How can a binder cover a surface that is partly greasy and partly charged? On this RelE/StbE family addiction module toxin, from unclassified Erysipelotrichaceae, the site is largely helical and mixes leucines, valines and a phenylalanine with glutamates and asparagines. Hydrocarbon gains from burial, while polar groups need partners to replace the water they lose.

The target sequence: MAYKVVMSESAEYDLEQILNYLTVKLYNPIAATNFVNKLESCFNLLSEQPKIYALSNQEYLNKLGYHKCVIDHYVMLYRINEDKQEIVIMRIFYGKQDYIKYL

The starting binder, a nanobody: QVQLQESGGGLVQAGGSLRLSCAASGTTFRIFLMGWYRQAPGKEREFVAAIRGSGSTKYADSVKGRFTISRDNAKNTVYLQMNSLKPEDTAVYYCAVSKRYPDFDGEYDYWGQGTQVTVSS

Computed backbone of the complex, before any changes:
């Protein structure tokens, strides 16, 4: 039974900023397309195997039940809602960013 | 809020072609599912075609080979090229966006107001 993958409002904003950075600031629509392709591949995998990626090693995020998926230089944080059979994408951060401060 | 604006509908002879456009504004859905549904008088709304930001597509069997969905991510716009039109393609065509994965033909979160397509014999 496949889980639905949904994005939080914060994750939608994060993604918009990433795609705008790649397309507008870097003038690299191919990189943006490649990132979208990888993101969709991750969503497809999560839909079938919600727990394939481990919980975050960060104490705060681990306690909140956040799983961590790495896509290129970005970290995607998600939670699993077992009752609704949903995966909620919580945030997408650049990998060297101290994203704890922005949660 | 996402706003969807359809255009390109009209009256066309059977065998003819039309190209529908749907511009999305208010937020970006360049990576999300954009699609088209249609509703003929007295019938339920039915799936026509959808495309993801990656370019992956799905078509209803009744339109495969005749309709082509595409998107222009720079303009945040999705297109439906409709060729070899038949009278049974007559309907109001609705643009829609879904934030959910993996469903191509599942629930959609935002809908346009629709554009009429009429195919005469």
């Amino acid at each position: 039974m496949a889980y639905k993958v949904v994005m939080s409002e914060s994750a939608e904003y994060d993604l918009e900023q990433i795609l705008n950075y790649l397309t507008v600031k870097l003038y690299n629509p191919i990189a943006a397309t490649n990132f979208v392709n990888k993101l969709e591949s991750c969503f497809n995998l999560l839909s079938e195997q919600p727990k394939i990626y481990a919980l975050s090693n960060q104490e705060y995020l681990n306690k909140l039940g956040y799983h961590k998926c790495v896509i290129d230089h970005y970290v995607m944080l998600y939670r699993i809602n077992e009752d609704k059979q949903e995966i909620v994408i919580m945030r997408i951060f650049y990998g060297k960013q101290d994203y704890i401060k922005y949660l | 809020q996402v706003q969807l604006q359809e255009s390109g509908g009209g009256l066309v002879q059977a065998g003819g072609s039309l190209r529908l456009s749907c511009a999305a504004s208010g937020t970006t859905f360049r990576i999300f599912l954009m699609g088209w549904y249609r509703q003929a008088p007295g019938k339920e709304r039915e799936f026509v075609a959808a495309i993801r930001g990656s370019g992956s597509t799905k078509y209803a069997d009744s339109v495969k080979g005749r309709f082509t969905i595409s998107r222009d991510n720079a303009k945040n716009t999705v297109y439906l090229q409709m060729n070899s039109l038949k009278p049974e393609d007559t309907a109001v065509y609705y643009c829609a966006v879904s934030k959910r994965y993996p469903d191509f033909d599942g629930e959609y979160d935002y809908w346009g107001q629709g554009t009429q397509v009429t195919v005469s014999s």

Every structure and outcome here comes from computation, with nothing measured at the bench. Residues are numbered sequentially along each chain, without an antibody numbering scheme. Changes are always in the binder, whose binding loops are CDR1, CDR2 and CDR3. The baseline is the best design so far.

## Mutant 1

What happens with p.Phe32Met in CDR1 and p.Gly53Arg in CDR2?

Prediction: The mutant ranks far worse. In the baseline, Phe32 rests against target Glu12, and the backbone of Gly53 hydrogen-bonds to target Glu40. Arginine might seem a natural partner for glutamate, but it could crowd such a close approach. The mutant cannot be placed reliably, so its contacts are unknown.

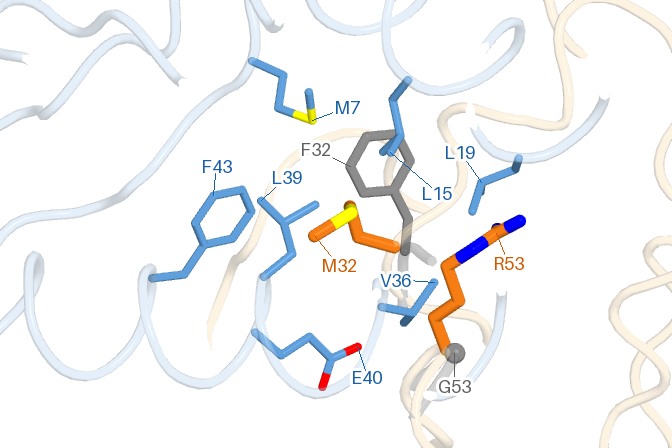
Changes p.Gly53Arg and p.Phe32Met, laid onto the earlier pose near target Leu15, Glu40 and Phe43, with old side chains gray, new ones orange and target residues blue. Throughout, dashed lines are the polar contacts of just the one model drawn; the text follows the consensus of the predictions, so the two can differ.

## Mutant 2

Can neutral amides replace two positive charges, through p.Arg30Asn in CDR1 and p.Lys99Gln in CDR3?

Prediction: Computed binding goes down. Baseline Arg30 lies against target Leu19, while Lys99 forms a salt bridge with target Glu12. Asparagine has less reach than arginine, and glutamine cannot supply the charge. Either could matter, but no dependable pose emerges.

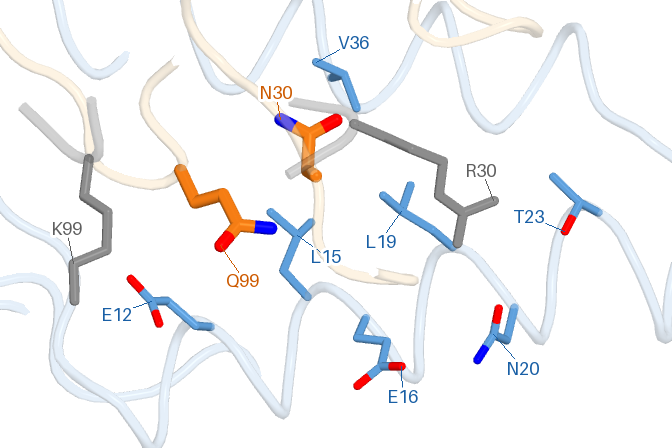
Changes p.Arg30Asn and p.Lys99Gln, with target Glu12, Glu16 and Leu19.

## Mutant 3

How about p.Ile31Leu in CDR1 together with p.Tyr101Arg in CDR3?

Prediction: This pair comes out far behind, with its placement uncertain. Ile31 originally touches target Leu15. Tyr101 lies against target Phe43 and Asn44 and makes a backbone hydrogen bond with target Val5. Trading its ring for a flexible cation looks the harsher change, though leucine's different branching may also count.

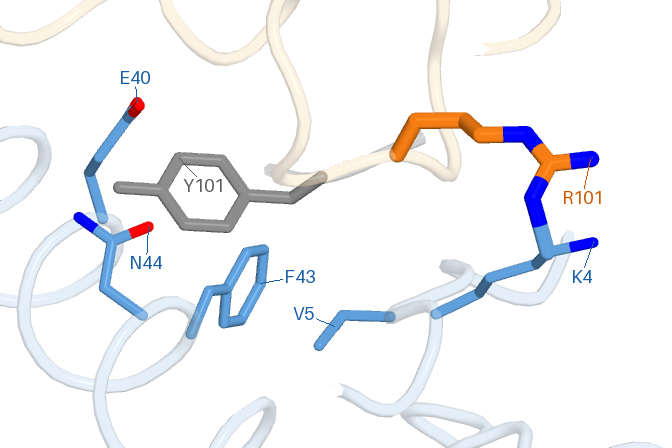
Change p.Tyr101Arg, with target Val5, Phe43 and Asn44.

## Mutant 4

What if p.Arg30Asn is paired with p.Arg52Tyr in CDR2?

Prediction: The mutant is expected to bind much worse. Baseline Arg30 meets target Leu19, and Arg52 lies along target Glu40. Removing two positive charges may weaken attraction to this acidic site, but there is no trustworthy pose to check.

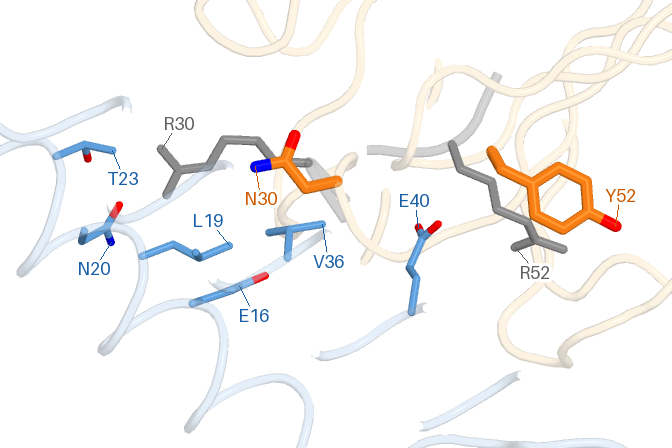
Changes p.Arg30Asn and p.Arg52Tyr, with target Leu19 and Glu40.

## Mutant 5

Does p.Phe32Tyr work alongside p.Tyr101Arg?

Prediction: Computed binding falls sharply, and the complex is unresolved. Position 32 keeps the ring that met target Glu12 and adds a hydroxyl, while position 101 loses the ring beside target Phe43. Both mutants carrying Arg101 fare badly, which casts suspicion on it without isolating it.

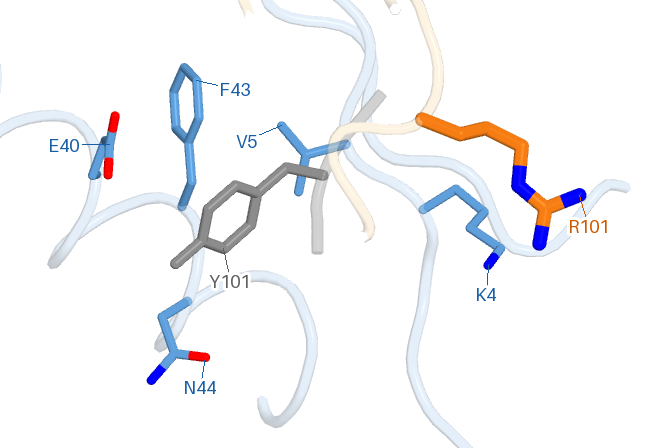
Change p.Tyr101Arg, laid onto the earlier pose near target Val5, Phe43 and Asn44.

## Mutant 6

What follows from p.Arg52His and p.Lys99Val?

Prediction: They are expected to hurt considerably. Histidine is shorter than the arginine beside target Glu40 and is mostly neutral, and valine cannot form the salt bridge to target Glu12. Both glutamates plausibly lose a complementary neighbour, though the new arrangement is unclear.

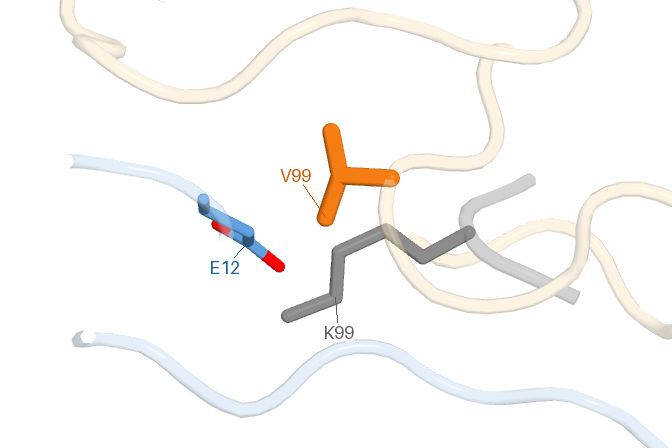
Change p.Lys99Val, laid onto the earlier pose beside target Glu12.

## Mutant 7

And p.Thr28His in CDR1, combined with p.Lys99Gln?

Prediction: This mutant ranks far below the baseline and has no credible pose. Thr28 originally contacts target Glu16, where a bulkier ring may fit awkwardly. Glutamine again removes the charge that pairs with target Glu12.

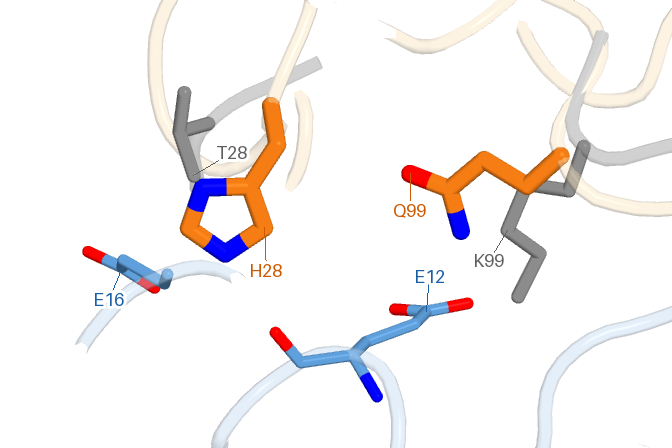
Changes p.Thr28His and p.Lys99Gln, laid onto the earlier pose near target Glu12 and Glu16.

## Mutant 8

What comes of p.Phe32Leu with p.Pro102Arg in CDR3?

Prediction: The design is predicted to bind far worse. Leucine offers less surface than the ring against target Glu12. Pro102 only grazes target Tyr3 and Ser47, but proline restricts the backbone, so replacing it could loosen the loop. The modelled complex is too uncertain to tell.

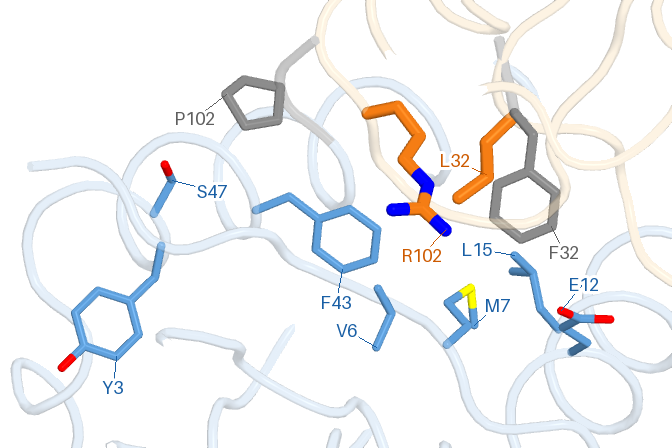
Changes p.Phe32Leu and p.Pro102Arg, laid onto the earlier pose near target Tyr3, Glu12 and Ser47.

## Mutant 9

How does CDR2 respond to p.Arg52Met and p.Ser54Asn?

Prediction: The mutant falls far behind, without a reliable placement. Both original residues meet target Glu40, with Ser54 hydrogen-bonding through its backbone and side chain. Methionine keeps length but drops the charge, and asparagine may not reproduce the hydroxyl's geometry.

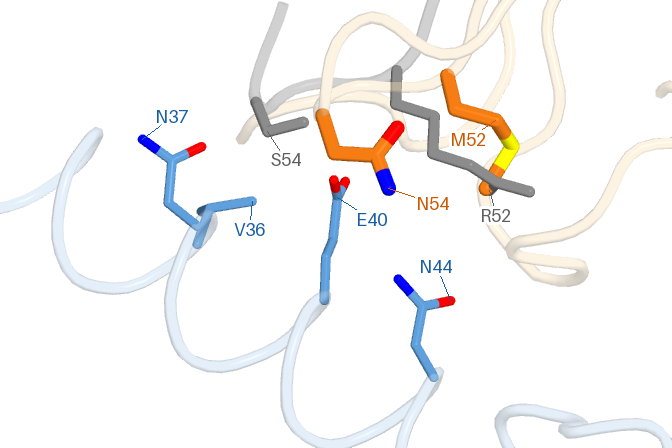
Changes p.Ser54Asn and p.Arg52Met, with target Asn37 and Glu40.

## Mutant 10

What do p.Thr27Ser and p.Ile31Phe do in CDR1?

Prediction: The mutant ranks better and becomes the baseline. Position 27 just brushes target Glu16, before and after. Where Ile31 contacted target Leu15, Phe31 also reaches Val36, Leu39, Glu40 and Phe43. A broad ring covering this mostly hydrophobic patch is the likely explanation, although the changes are not tested separately.

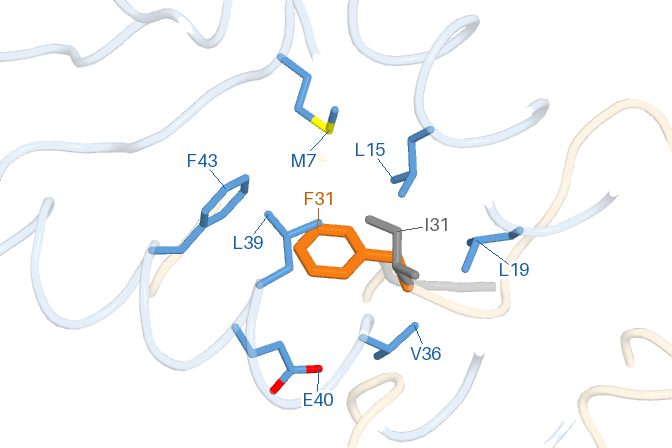
Change p.Ile31Phe, with target Leu15, Val36, Leu39 and Phe43.

## Mutant 11

With Ser27 and Phe31 in place, what about p.Arg30Gly and p.Phe32Met?

Prediction: Computed binding drops, and the pose shifts. Arg30 now lies against target Val36 in the baseline, whereas Gly30 scarcely reaches target Leu19. Position 32 trades target Met7 and Glu12 for Leu15 and Phe43.

Binder Ser54 gains contact with target Glu40, and Lys99 gains a salt bridge to target Glu16. However, Phe31 loses target Leu15, Leu39 and Glu40, which may outweigh those gains.

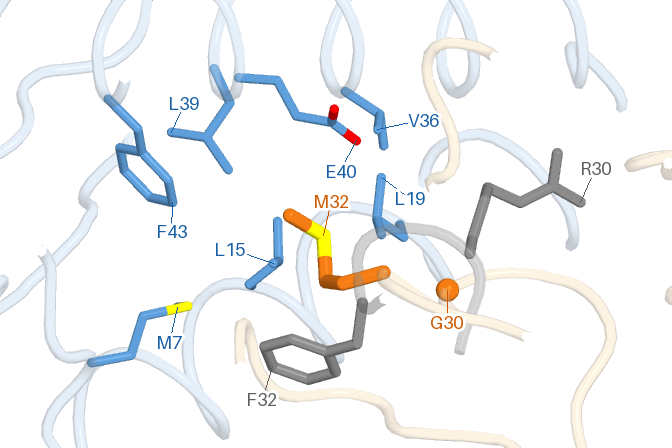
Changes p.Phe32Met and p.Arg30Gly, with target Met7, Leu15, Leu19, Val36 and Phe43.

## Mutant 12

Can lysine move between loops, through p.Gly53Lys and p.Lys99Ala?

Prediction: The swap ranks much worse and leaves the pose in doubt. Net charge is unchanged, so its location or the added bulk probably matters. Alanine cannot pair with target Glu12, and lysine may obstruct the backbone bond from position 53 to target Glu40.

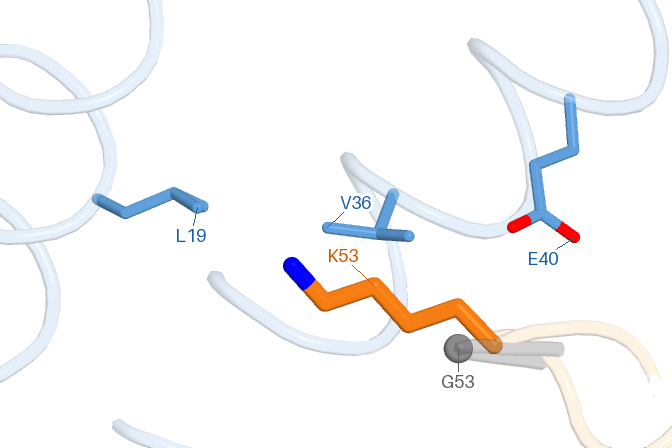
Change p.Gly53Lys, with target Leu19, Val36 and Glu40.

## Mutant 13

What is the effect of p.Phe31Tyr with p.Asp103Glu in CDR3?

Prediction: These small changes are expected to hurt badly. A hydroxyl may be costly where Phe31 sits among target Leu15, Val36 and Leu39. Glutamate keeps the charge of Asp103 but could misalign its salt bridge with target Lys4. With no firm pose, neither explanation is established.

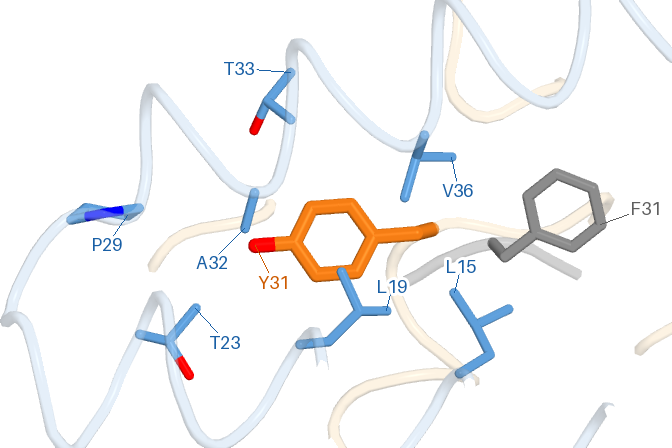
Change p.Phe31Tyr, with target Leu15, Leu19 and Val36.

## Mutant 14

Suppose CDR3 becomes greasier, with p.Lys99Leu and p.Tyr101Phe?

Prediction: The mutant comes out far behind, in a different pose. Leu99 meets target Thr23 and Pro29 instead of Glu12. Baseline Tyr101 touches target Phe43 and hydrogen-bonds to Val5, Asn44 and the Glu40 backbone, but Phe101 lands on target Glu16 and Leu19. The lost charge and hydroxyl may have helped set the binder's orientation.

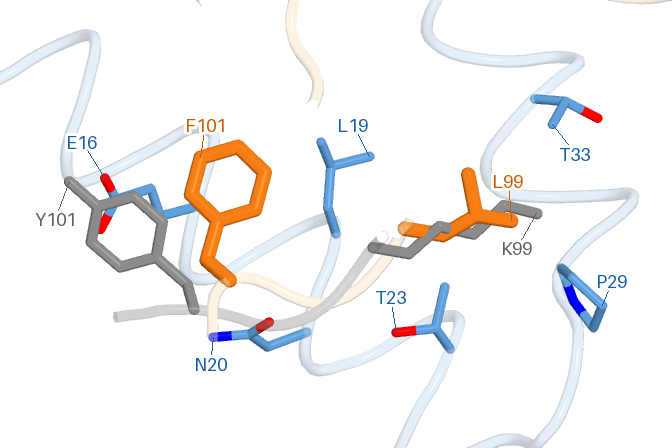
Changes p.Tyr101Phe and p.Lys99Leu, with the old binder laid onto the new pose near target Glu16, Leu19, Thr23 and Pro29.

## Mutant 15

Where do p.Phe31Ile and p.Asp103Tyr lead?

Prediction: Computed binding goes down steeply, with no convincing placement. Isoleucine returns in place of the ring spanning target Leu15 to Phe43, and tyrosine cannot make the salt bridge to target Lys4. Either loss could contribute.

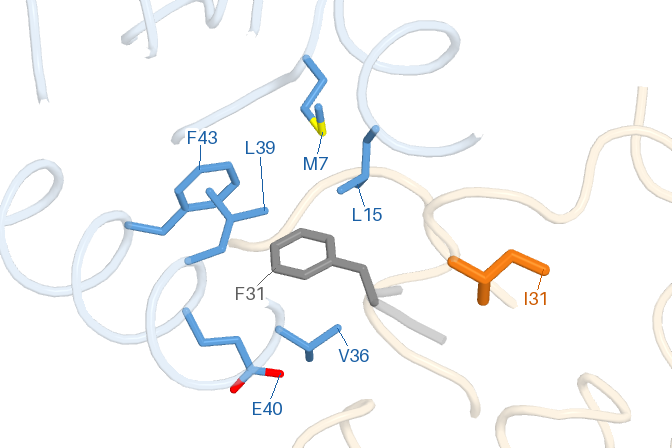
Change p.Phe31Ile, laid onto the earlier pose near target Leu15, Val36, Leu39 and Phe43.

## Mutant 16

How does CDR1 fare with p.Thr28Asn and p.Arg30Tyr?

Prediction: This mutant comes out ahead, and both changes are kept. Where Thr28 touched target Glu16, Asn28 lies against Leu19 and hydrogen-bonds to Asn20 and Thr23. Position 30 exchanges target Val36 for Leu19, Thr23, Pro29 and Ala32. An amide with polar partners and a ring over hydrocarbon could both help.

The gain comes despite binder Phe32 losing target Met7 and Glu12, and Tyr101 losing its backbone bond to target Val5.

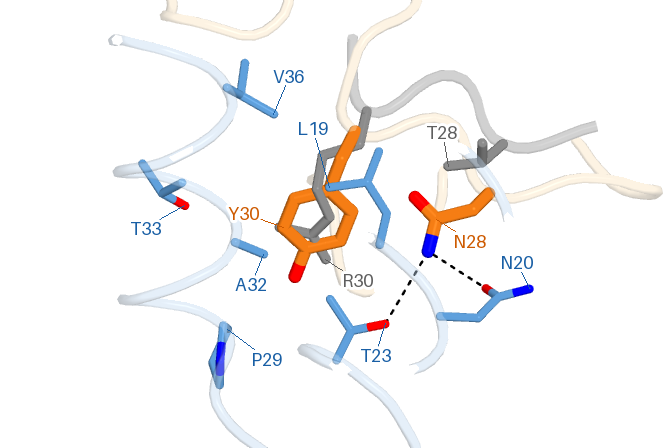
Changes p.Arg30Tyr and p.Thr28Asn, with target Leu19, Asn20, Thr23, Pro29 and Ala32.

## What the predictions favor

The best design is mutant 16, carrying p.Thr27Ser, p.Thr28Asn, p.Arg30Tyr and p.Ile31Phe. It ranks far above the start, with moderate confidence in its modelled interface.

Its sequence: QVQLQESGGGLVQAGGSLRLSCAASGSNFYFFLMGWYRQAPGKEREFVAAIRGSGSTKYADSVKGRFTISRDNAKNTVYLQMNSLKPEDTAVYYCAVSKRYPDFDGEYDYWGQGTQVTVSS

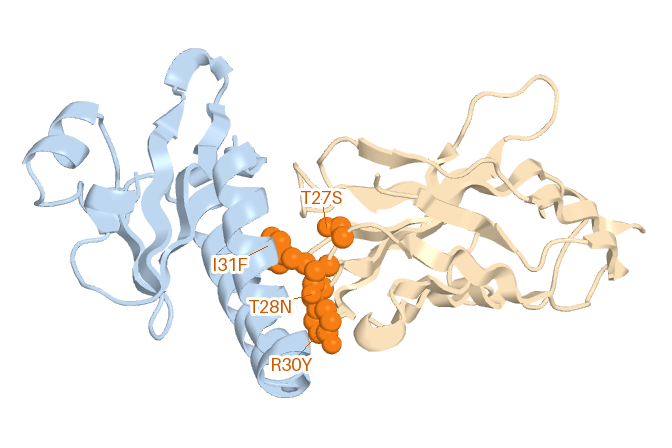
The final complex, with the target pale blue, the binder pale orange and side chains that differ from the start as orange spheres.

The predictions favor aromatic coverage from CDR1: Phe31 over target Leu15, Val36, Leu39 and Phe43, and Tyr30 over target Leu19, Thr23, Pro29 and Ala32. Beside them, an amide at binder position 28 suits target Asn20 and Thr23.

They also favor keeping partners for the target's glutamates: positive Lys99 for Glu12, and Arg52, compact Gly53 and the Ser54 hydroxyl for Glu40.

Because changes come in pairs, the cautions are tentative. Avoid neutralizing binder positions 52 or 99, enlarging Gly53, or shrinking or hydroxylating Phe31. Mutants replacing Phe32, Tyr101 or Asp103 also rank worse, although these residues are not among the final design's main contacts.